Client: My target is D,D-heptose 1,7-bisphosphate phosphatase from Bacteriovoracaceae: MHKALFLDRDGIVNIDKGYVYKWEDIIWIEEIFQMIKLANERGYKVIVLTNQSGIDRGMYTHEDVHTLHQKMHAFLAGKNLKVDDWFYCAEMDSELRKPRPGMLILARDKHDIDLTQSFMIGDKPSDVFETDGKFVGPSTLLVEGNYDLKDAHTKERVKVFKDHAKILEELKKVL

My starting design is a 73-residue minibinder: QLTPEEELERFEEIVRRMAEKYGLEKEAEIIIEFARKNDVRIADDIYEELYAKFGGNAEKAMKELAKILKKLQ

Here is the predicted structure of the unmutated complex.
């Protein structure tokens, strides 16, 4: 079984401007490069799990998201940084939509992941997966920002950090 | 790129689909009426927050959304 570093996209990989789908609108969060590098060096799979209900809303298409993720992947590869897979959910109501665990389960099964030794990085309450008591999800590291994390802070296996640099410091300890 | 009118039409379509799925036609009417008179993105933002709060329970999120939006009217 493999260990994984799961990443939200908006607010973790790139700056969250709301409904980001164009390559030219991507502004990278600099700490992500070191997080991915560390995961690569320590043998962790790096997997993006992102809610993209802008597709359901008709603001952009599946093809837009595929193209964006291909360009982001190529950009990271040019820096010798590997992301092993990219999952997204297009719908406002779906088994795949975080905090429902559908994308996490797909990634786990596709990549043979031990979730108990894996981490999820996010900035939203929805980045804490609902497991329905059926399995143990990844440890979750949340960065403070535009979302209220008050209730998430009290949950087991969830830690909240002031900024991305603090999450990187934590990852150096636990990966 | 959607116009405001097209954005509203798509939002109404989604809300009606969810209402049929969950038997929430009265709630849908409240939500759609709000969206016709206000920025649809207000309803979207509240729904996303409720969806996460309720662990991905769209039915509960939609019921609570209708209550909140009615109170804002």
């Amino acid at each position: 079984m493999h260990k994984a570093l799961f990443l939200d996209r908006d607010g973790i990989v790139n700056i969250d401007k709301g409904y980001v789908y164009k390559w030219e609108d991507i502004i990278w969060i600099e700490e992500i490069f070191q997080m991915i590098k560390l995961a690569n060096e320590r043998g962790y799979k790096v997997i993006v799990l992102t809610n993209q209900s802008g597709i359901d809303r008709g603001m952009y298409t599946h093809e837009d998201v595929h193209t964006l993720h291909q360009k982001m992947h190529a950009f990271l590869a040019g820096k010798n940084l590997k992301v092993d897979d990219w999952f997204y959910c297009a719908e406002m109501d779906s088994e795949l939509r975080k905090p429902r665990p559908g994308m996490l389960i797909l990634a786990r099964d596709k990549h043979d992941i031990d979730l108990t030794q894996s981490f999820m990085i996010g900035d939203k309450p929805s980045d804490v997966f609902e497991t329905d008591g059926k399995f143990v999800g990844p440890s979750t590291l949340l960065v403070e920002g535009n979302y209220d994390l008050k209730d998430a802070h009290t949950k087991e296996r969830v830690k909240v950090f002031k900024d991305h640099a603090k999450i990187l410091e934590e990852l150096k300890k636990v990966l | 790129q959607l116009t405001p009118e097209e954005e509203l039409e798509r939002f109404e379509e989604i809300v009606r689909r969810m209402a049929e799925k969950y038997g929430l036609e009265k709630e849908a009417e409240i939500i759609i009426e709000f969206a016709r008179k206000n920025d649809v993105r207000i309803a979207d933002d509240i729904y996303e927050e409720l969806y996460a709060k309720f662990g991905g329970n769209a039915e509960k999120a939609m019921k609570e959304l209708a209550k909140i939006l009615k109170k804002l009217q």

How does it sit?

Consultant: All structures and binding effects here come from computation, not measurement. On the binder's first helix, Arg10 and Arg17 form salt bridges with target Asp56, while Ile14 rests against target Asp56, Arg57 and Met92. On its third helix, Asp44 pairs with target Arg57, and Tyr47 and Tyr51 lie along the target loop from Met92 to Pro99. Each variant builds on the best design so far, the template.

Client: I'm considering ordering p.Phe54Tyr. Does it bind better or worse than the start?

Consultant: Neither; predicted binding is about the same. Neither ring makes a lasting target contact from this third-helix position, so Phe54 stays.

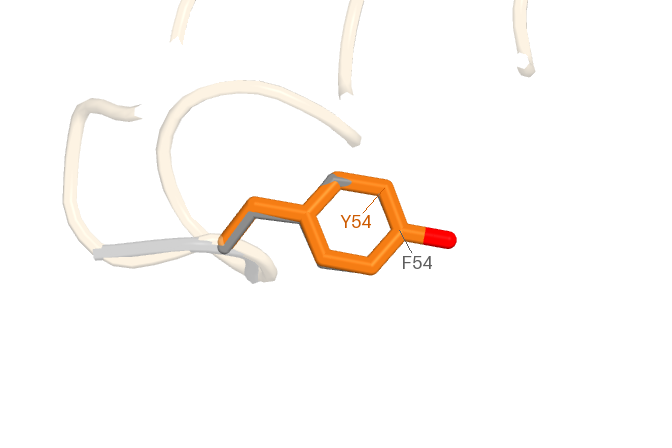
The p.Phe54Tyr site, with the old side chain gray and the new orange; target residues, blue in close-ups, are too distant to appear. In every panel, a dashed line is a polar contact in that particular model; the description keeps to bonds found in a majority of the models.

Client: Does combining p.Arg10His, p.Phe11Leu and p.Glu48Arg improve or worsen binding?

Consultant: It greatly worsens predicted binding, and the variant cannot be placed reliably. Arg10's salt bridge is removed, and Arg48 would bring positive charge near target Arg97. Either could hurt, but neither is separated from the change at Phe11, which only grazes target Arg57.

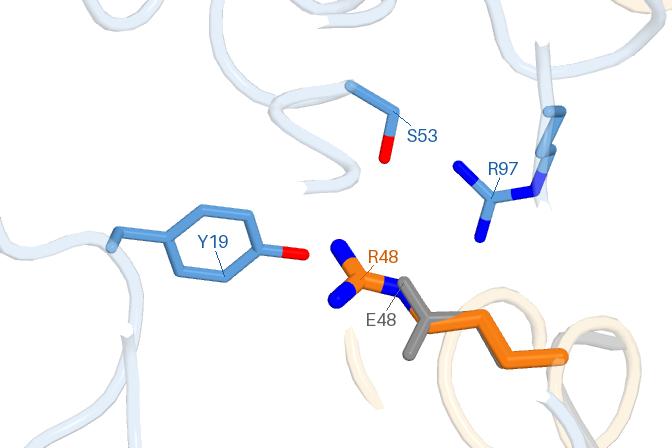
p.Glu48Arg laid onto the template's pose, with target Tyr19, Ser53 and Arg97.

Client: Does binding survive p.Gly55Phe intact?

Consultant: No, it is predicted to weaken sharply. The binder's loop glycine skims target Pro99, Arg100 and Glu130, whereas phenylalanine presses against that glutamate. The loop may need glycine's flexibility or small size.

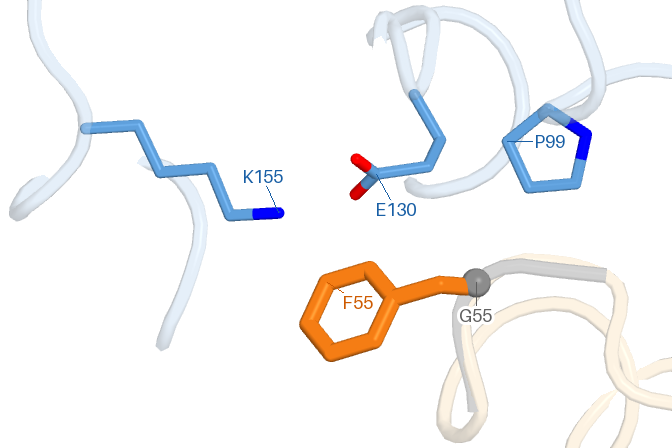
p.Gly55Phe with target Pro99, Glu130 and Lys155.

Client: Do p.Glu7Arg, p.Arg10Leu and p.Arg17Val together weaken binding?

Consultant: Yes, severely in the prediction, leaving no dependable pose. Glu7 only brushes target Met59, but the other two mutations remove both salt bridges to target Asp56. Leaving that acid unpaired is a plausible cause.

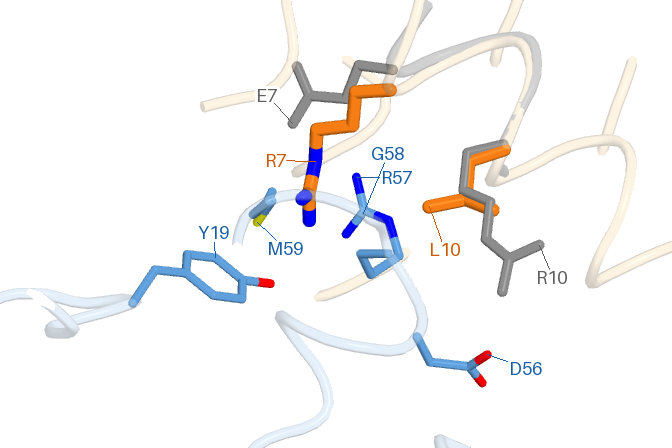
p.Arg10Leu and p.Glu7Arg laid onto the template's pose, with target Asp56, Arg57 and Met59.

Client: Would you classify p.Tyr47Phe as affinity-enhancing, affinity-reducing or neutral?

Consultant: Neutral, as modelled. Phenylalanine loses the hydrogen bond to target Met92's backbone but still lies against that residue, suggesting the hydroxyl is dispensable. The template is unchanged.

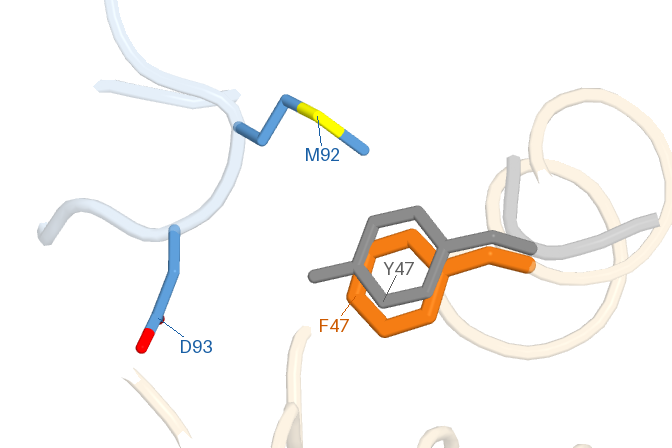
p.Tyr47Phe with target Met92 and Asp93.

Client: If we swap in p.Tyr47Trp, does the binder hold on any differently?

Consultant: Yes, it is predicted to hold on better, and this becomes the template. Tryptophan keeps both the packing and the backbone hydrogen bond with target Met92, and its broader ring may suit methionine better. At target Asp93, binder Tyr51 gains packing and a hydrogen bond, while binder Lys21 loses its salt bridge.

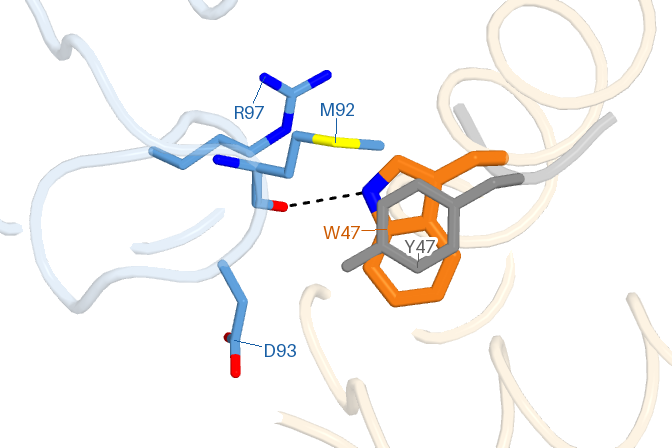
p.Tyr47Trp with target Met92, Asp93 and Arg97.

Client: If I order p.Arg10Lys, should I expect better or worse binding than the template's?

Consultant: Neither; expect about the same. Arginine hydrogen-bonds to target Asp56's backbone and leans on target Arg57, while lysine hardly reaches either. Those contacts seem inessential here, though Arg10 stays.

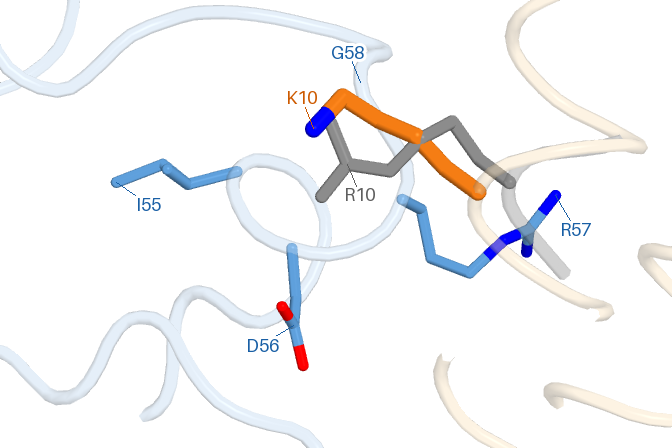
p.Arg10Lys with target Asp56, Arg57 and Gly58.

Client: Can you tell me whether p.Leu2Met with p.Glu7His improves or worsens binding?

Consultant: It worsens computed binding considerably. Local contacts don't explain this: position 2 still meets target Gly58, and position 7 remains peripheral. Farther away, binder Tyr51 loses its hydrogen bond to target Asp93, and binder Ala52 leaves target Pro125 and Ser126, although salt bridges appear elsewhere.

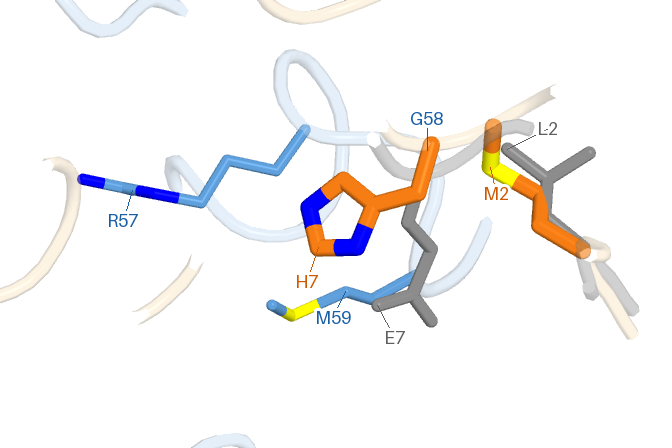
p.Leu2Met and p.Glu7His with target Arg57, Gly58 and Met59.

Client: Does binding come through p.Ala58Tyr intact?

Consultant: No, modelled binding falls steeply. This fourth-helix alanine sits against target Asp93, and tyrosine reaches target Met92 too. However, binder Trp47 loses its hydrogen bond and first-helix contacts rearrange, suggesting that the bulk displaces the binder.

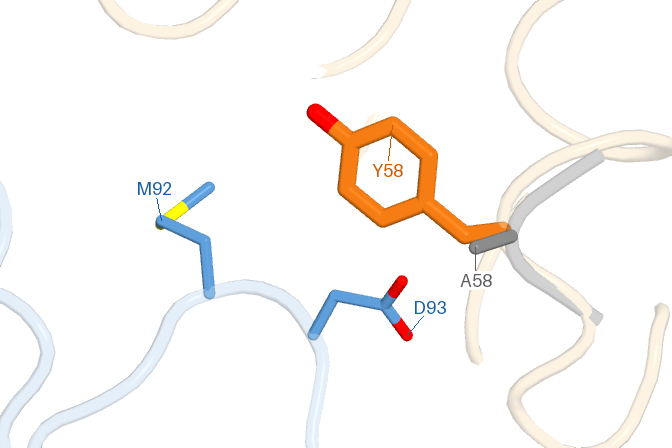
p.Ala58Tyr with target Met92 and Asp93.

Client: Does combining p.Arg41Asp, p.Glu48Asp and p.Phe54Tyr weaken binding?

Consultant: No, it strengthens predicted binding, and all three enter the template. On the third helix, position 41 trades contact with target Tyr19 for a salt bridge to target Arg57. Binder Asp48 pairs with target Arg97, which glutamate only grazed. Tyr54 still has no stable contact, so the aspartates are the likely contributors, in unknown shares.

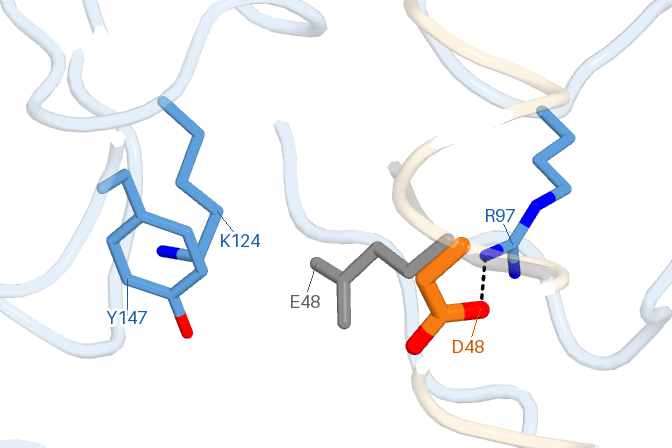
p.Glu48Asp with target Arg97, Lys124 and Tyr147.

Client: Is p.Phe11Tyr affinity-enhancing, affinity-reducing or neutral?

Consultant: Neutral, by prediction. This first-helix ring goes from brushing target Met92 to resting against it, without evident benefit, so Phe11 stays.

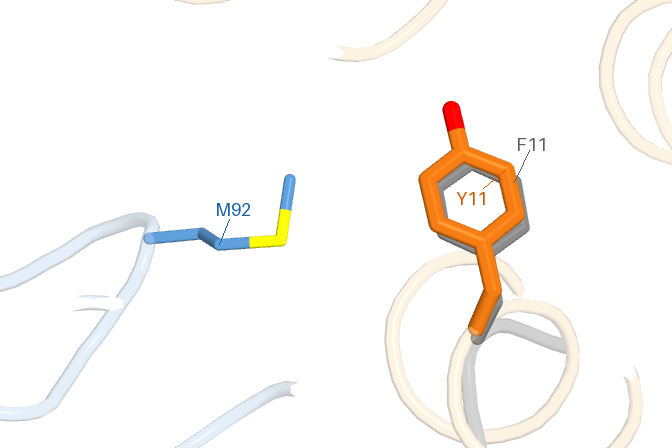
p.Phe11Tyr with target Met92.

Client: With p.Arg10Lys, p.Ala52Leu and p.Gly56Ile swapped in, does the hold change?

Consultant: Yes, the predicted hold is far weaker, with no trustworthy pose. Lys10 alone was tolerated in an earlier template, which casts suspicion on the others. Binder Ala52 fits against target Pro125 and Ser126, and binder Gly56 lies near target Pro99 and Arg100, so larger side chains may crowd either spot.

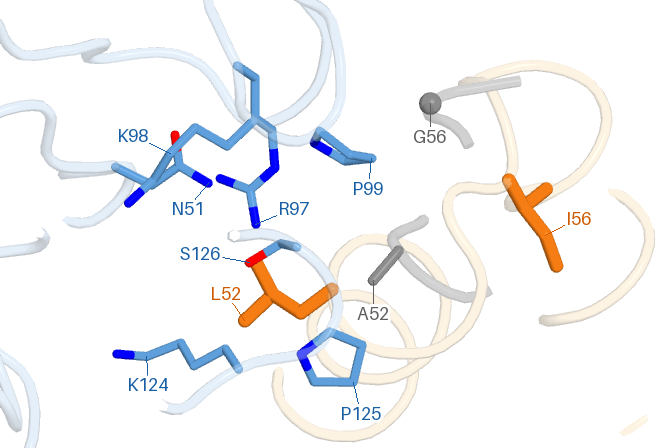
p.Ala52Leu and p.Gly56Ile laid onto the template's pose, with target Pro99, Pro125 and Ser126.

Client: I'm weighing an order for p.Ile14Tyr with p.Asp41Ile. Better or worse?

Consultant: Much worse; predicted binding drops. Tyr14 keeps target Met92 and hydrogen-bonds to target Asp93's backbone, but leaves target Asp56 and Arg57. Binder Ile41 cannot form the aspartate's salt bridge, and both bridges to target Asp56 disappear too. Either mutation could be loosening the grip on that target helix.

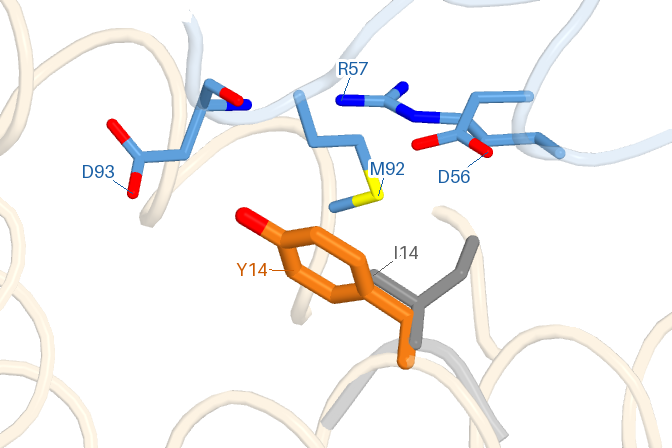
p.Ile14Tyr with target Asp56, Arg57, Met92 and Asp93.

Client: Does p.Arg10Tyr improve or worsen binding?

Consultant: Neither; the prediction looks neutral. Tyrosine gives up arginine's salt bridge and hydrogen bond to target Asp56 and lies against target Arg57 and Gly58. Ring packing may offset the lost polar contacts. The template keeps Arg10.

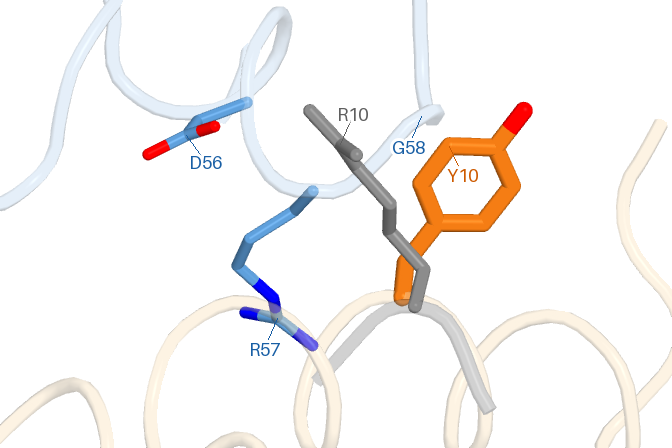
p.Arg10Tyr with target Asp56, Arg57 and Gly58.

Client: Does binding survive p.Tyr51Arg plus p.Gly55Ala?

Consultant: No, it is expected to weaken drastically, and no reliable pose emerges. The template's Tyr51 hydrogen-bonds to target Asp93 and the backbone of target Ser94, and nestles against target Arg97, Pro99 and Arg100. Arginine might be repelled there, but losing the binder's loop glycine could also be responsible.

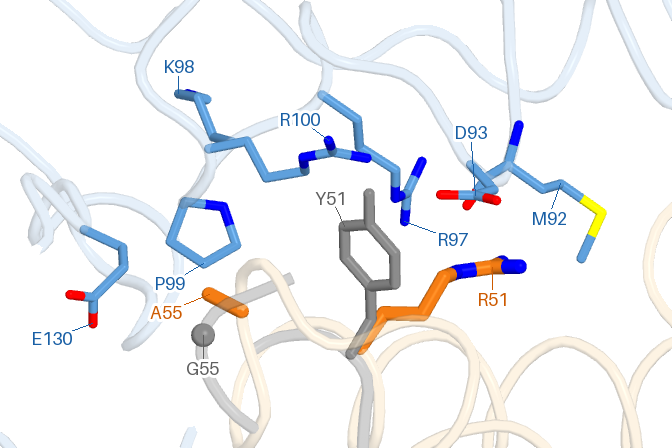
p.Tyr51Arg and p.Gly55Ala laid onto the template's pose, with target Asp93, Arg97, Pro99 and Arg100.

Client: Do p.Glu7Met, p.Asp45Glu and p.Ala52Ser together weaken binding?

Consultant: No, computed binding looks unaffected. Met7 gains packing against target Gly58 and Met59, while position 45 stays off the interface. Binder Ser52 loses target Pro125 but hydrogen-bonds to target Ser126's backbone, so a small polar residue seems acceptable. None is carried forward.

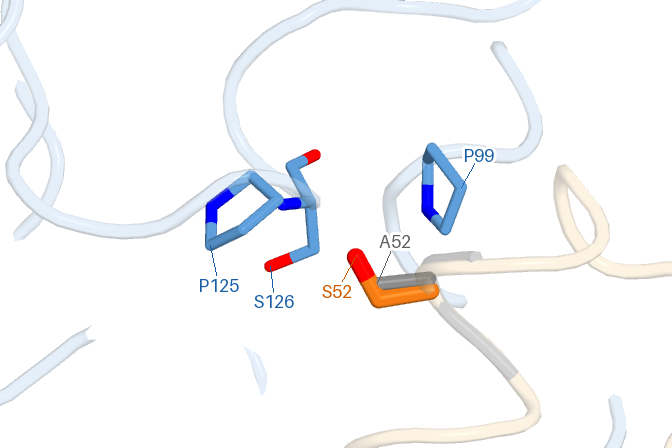
p.Ala52Ser with target Pro99, Pro125 and Ser126.

Client: How would you classify p.Arg10Tyr with p.Asp44Val?

Consultant: Affinity-enhancing in the prediction, so both join the template. Tyr10 again leaves target Asp56 and covers target Arg57 and Gly58. Position 44 gives up a hydrogen bond to target Tyr19 and a salt bridge to target Arg57, but valine packs against both that arginine and target Met92. Since Tyr10 alone was neutral, valine's nonpolar contact probably brings the gain, perhaps in cooperation with the ring.

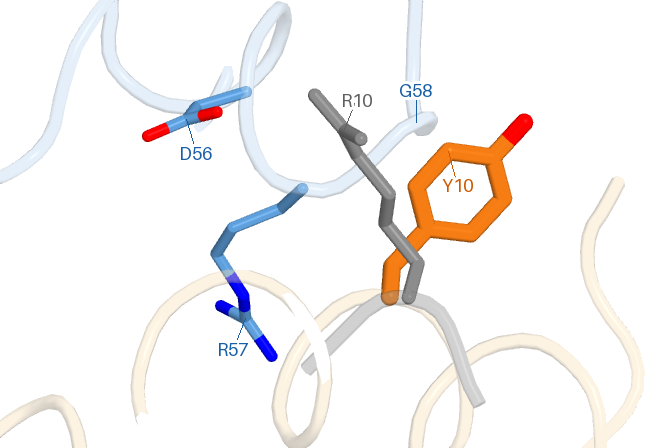
p.Arg10Tyr in this variant, with target Asp56, Arg57 and Gly58.

Client: If we swap in p.Tyr10Leu and p.Ile14Met, does it hold differently?

Consultant: Yes, it is predicted to lose hold. Leu10 scarcely reaches target Arg57 and Gly58, while binder Met14 keeps target Asp56 and Met92 but loses the arginine. Both mutations reduce packing around target Arg57, which may explain the drop.

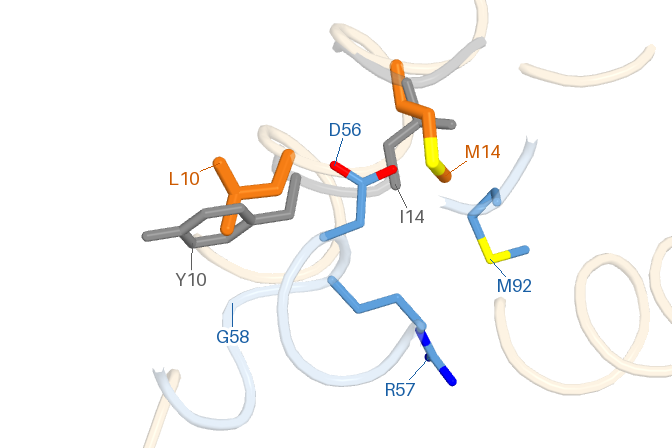
p.Ile14Met and p.Tyr10Leu with target Asp56, Arg57, Gly58 and Met92.

Client: Which design comes out best overall?

Consultant: The one carrying p.Arg10Tyr, p.Arg41Asp, p.Asp44Val, p.Tyr47Trp, p.Glu48Asp and p.Phe54Tyr. It is predicted to bind far better than the start, with a confidently modelled interface.

Its sequence is: QLTPEEELEYFEEIVRRMAEKYGLEKEAEIIIEFARKNDVDIAVDIWDELYAKYGGNAEKAMKELAKILKKLQ

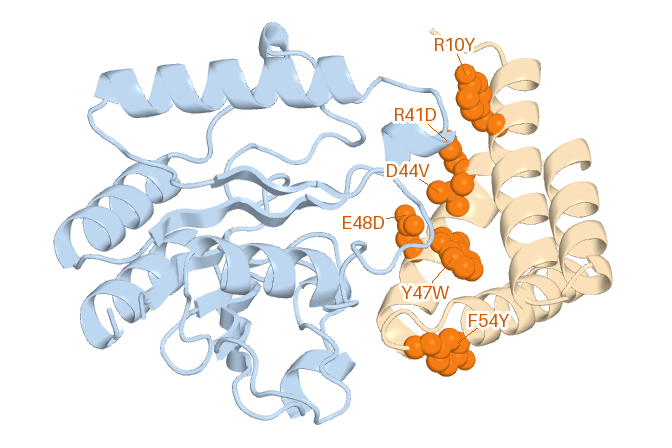
The final complex, with the target pale blue, the binder pale orange and side chains that differ from the start as orange spheres.

Client: So what does this target want from a binder?

Consultant: The predictions favor nonpolar packing around target Arg57 and Met92, supplied by binder Ile14, Val44 and Trp47, with tryptophan preferred over smaller rings. They also favor matched charges: binder Asp41 and Asp48 facing target Arg57 and Arg97, and binder Arg17 facing target Asp56. Binder Tyr51 provides a ring and hydrogen bonds along the target loop from Asp93 to Pro99. Position 10 is more forgiving, accepting arginine, lysine or tyrosine.

They disfavor bulky rings at binder positions 55 and 58. Less certainly, because those mutations came in groups, they argue against large residues at 52 and 56, replacing Ile14, changing Leu2 and Glu7 together, placing arginine near target Arg97, or leaving target Asp56 without a positive partner.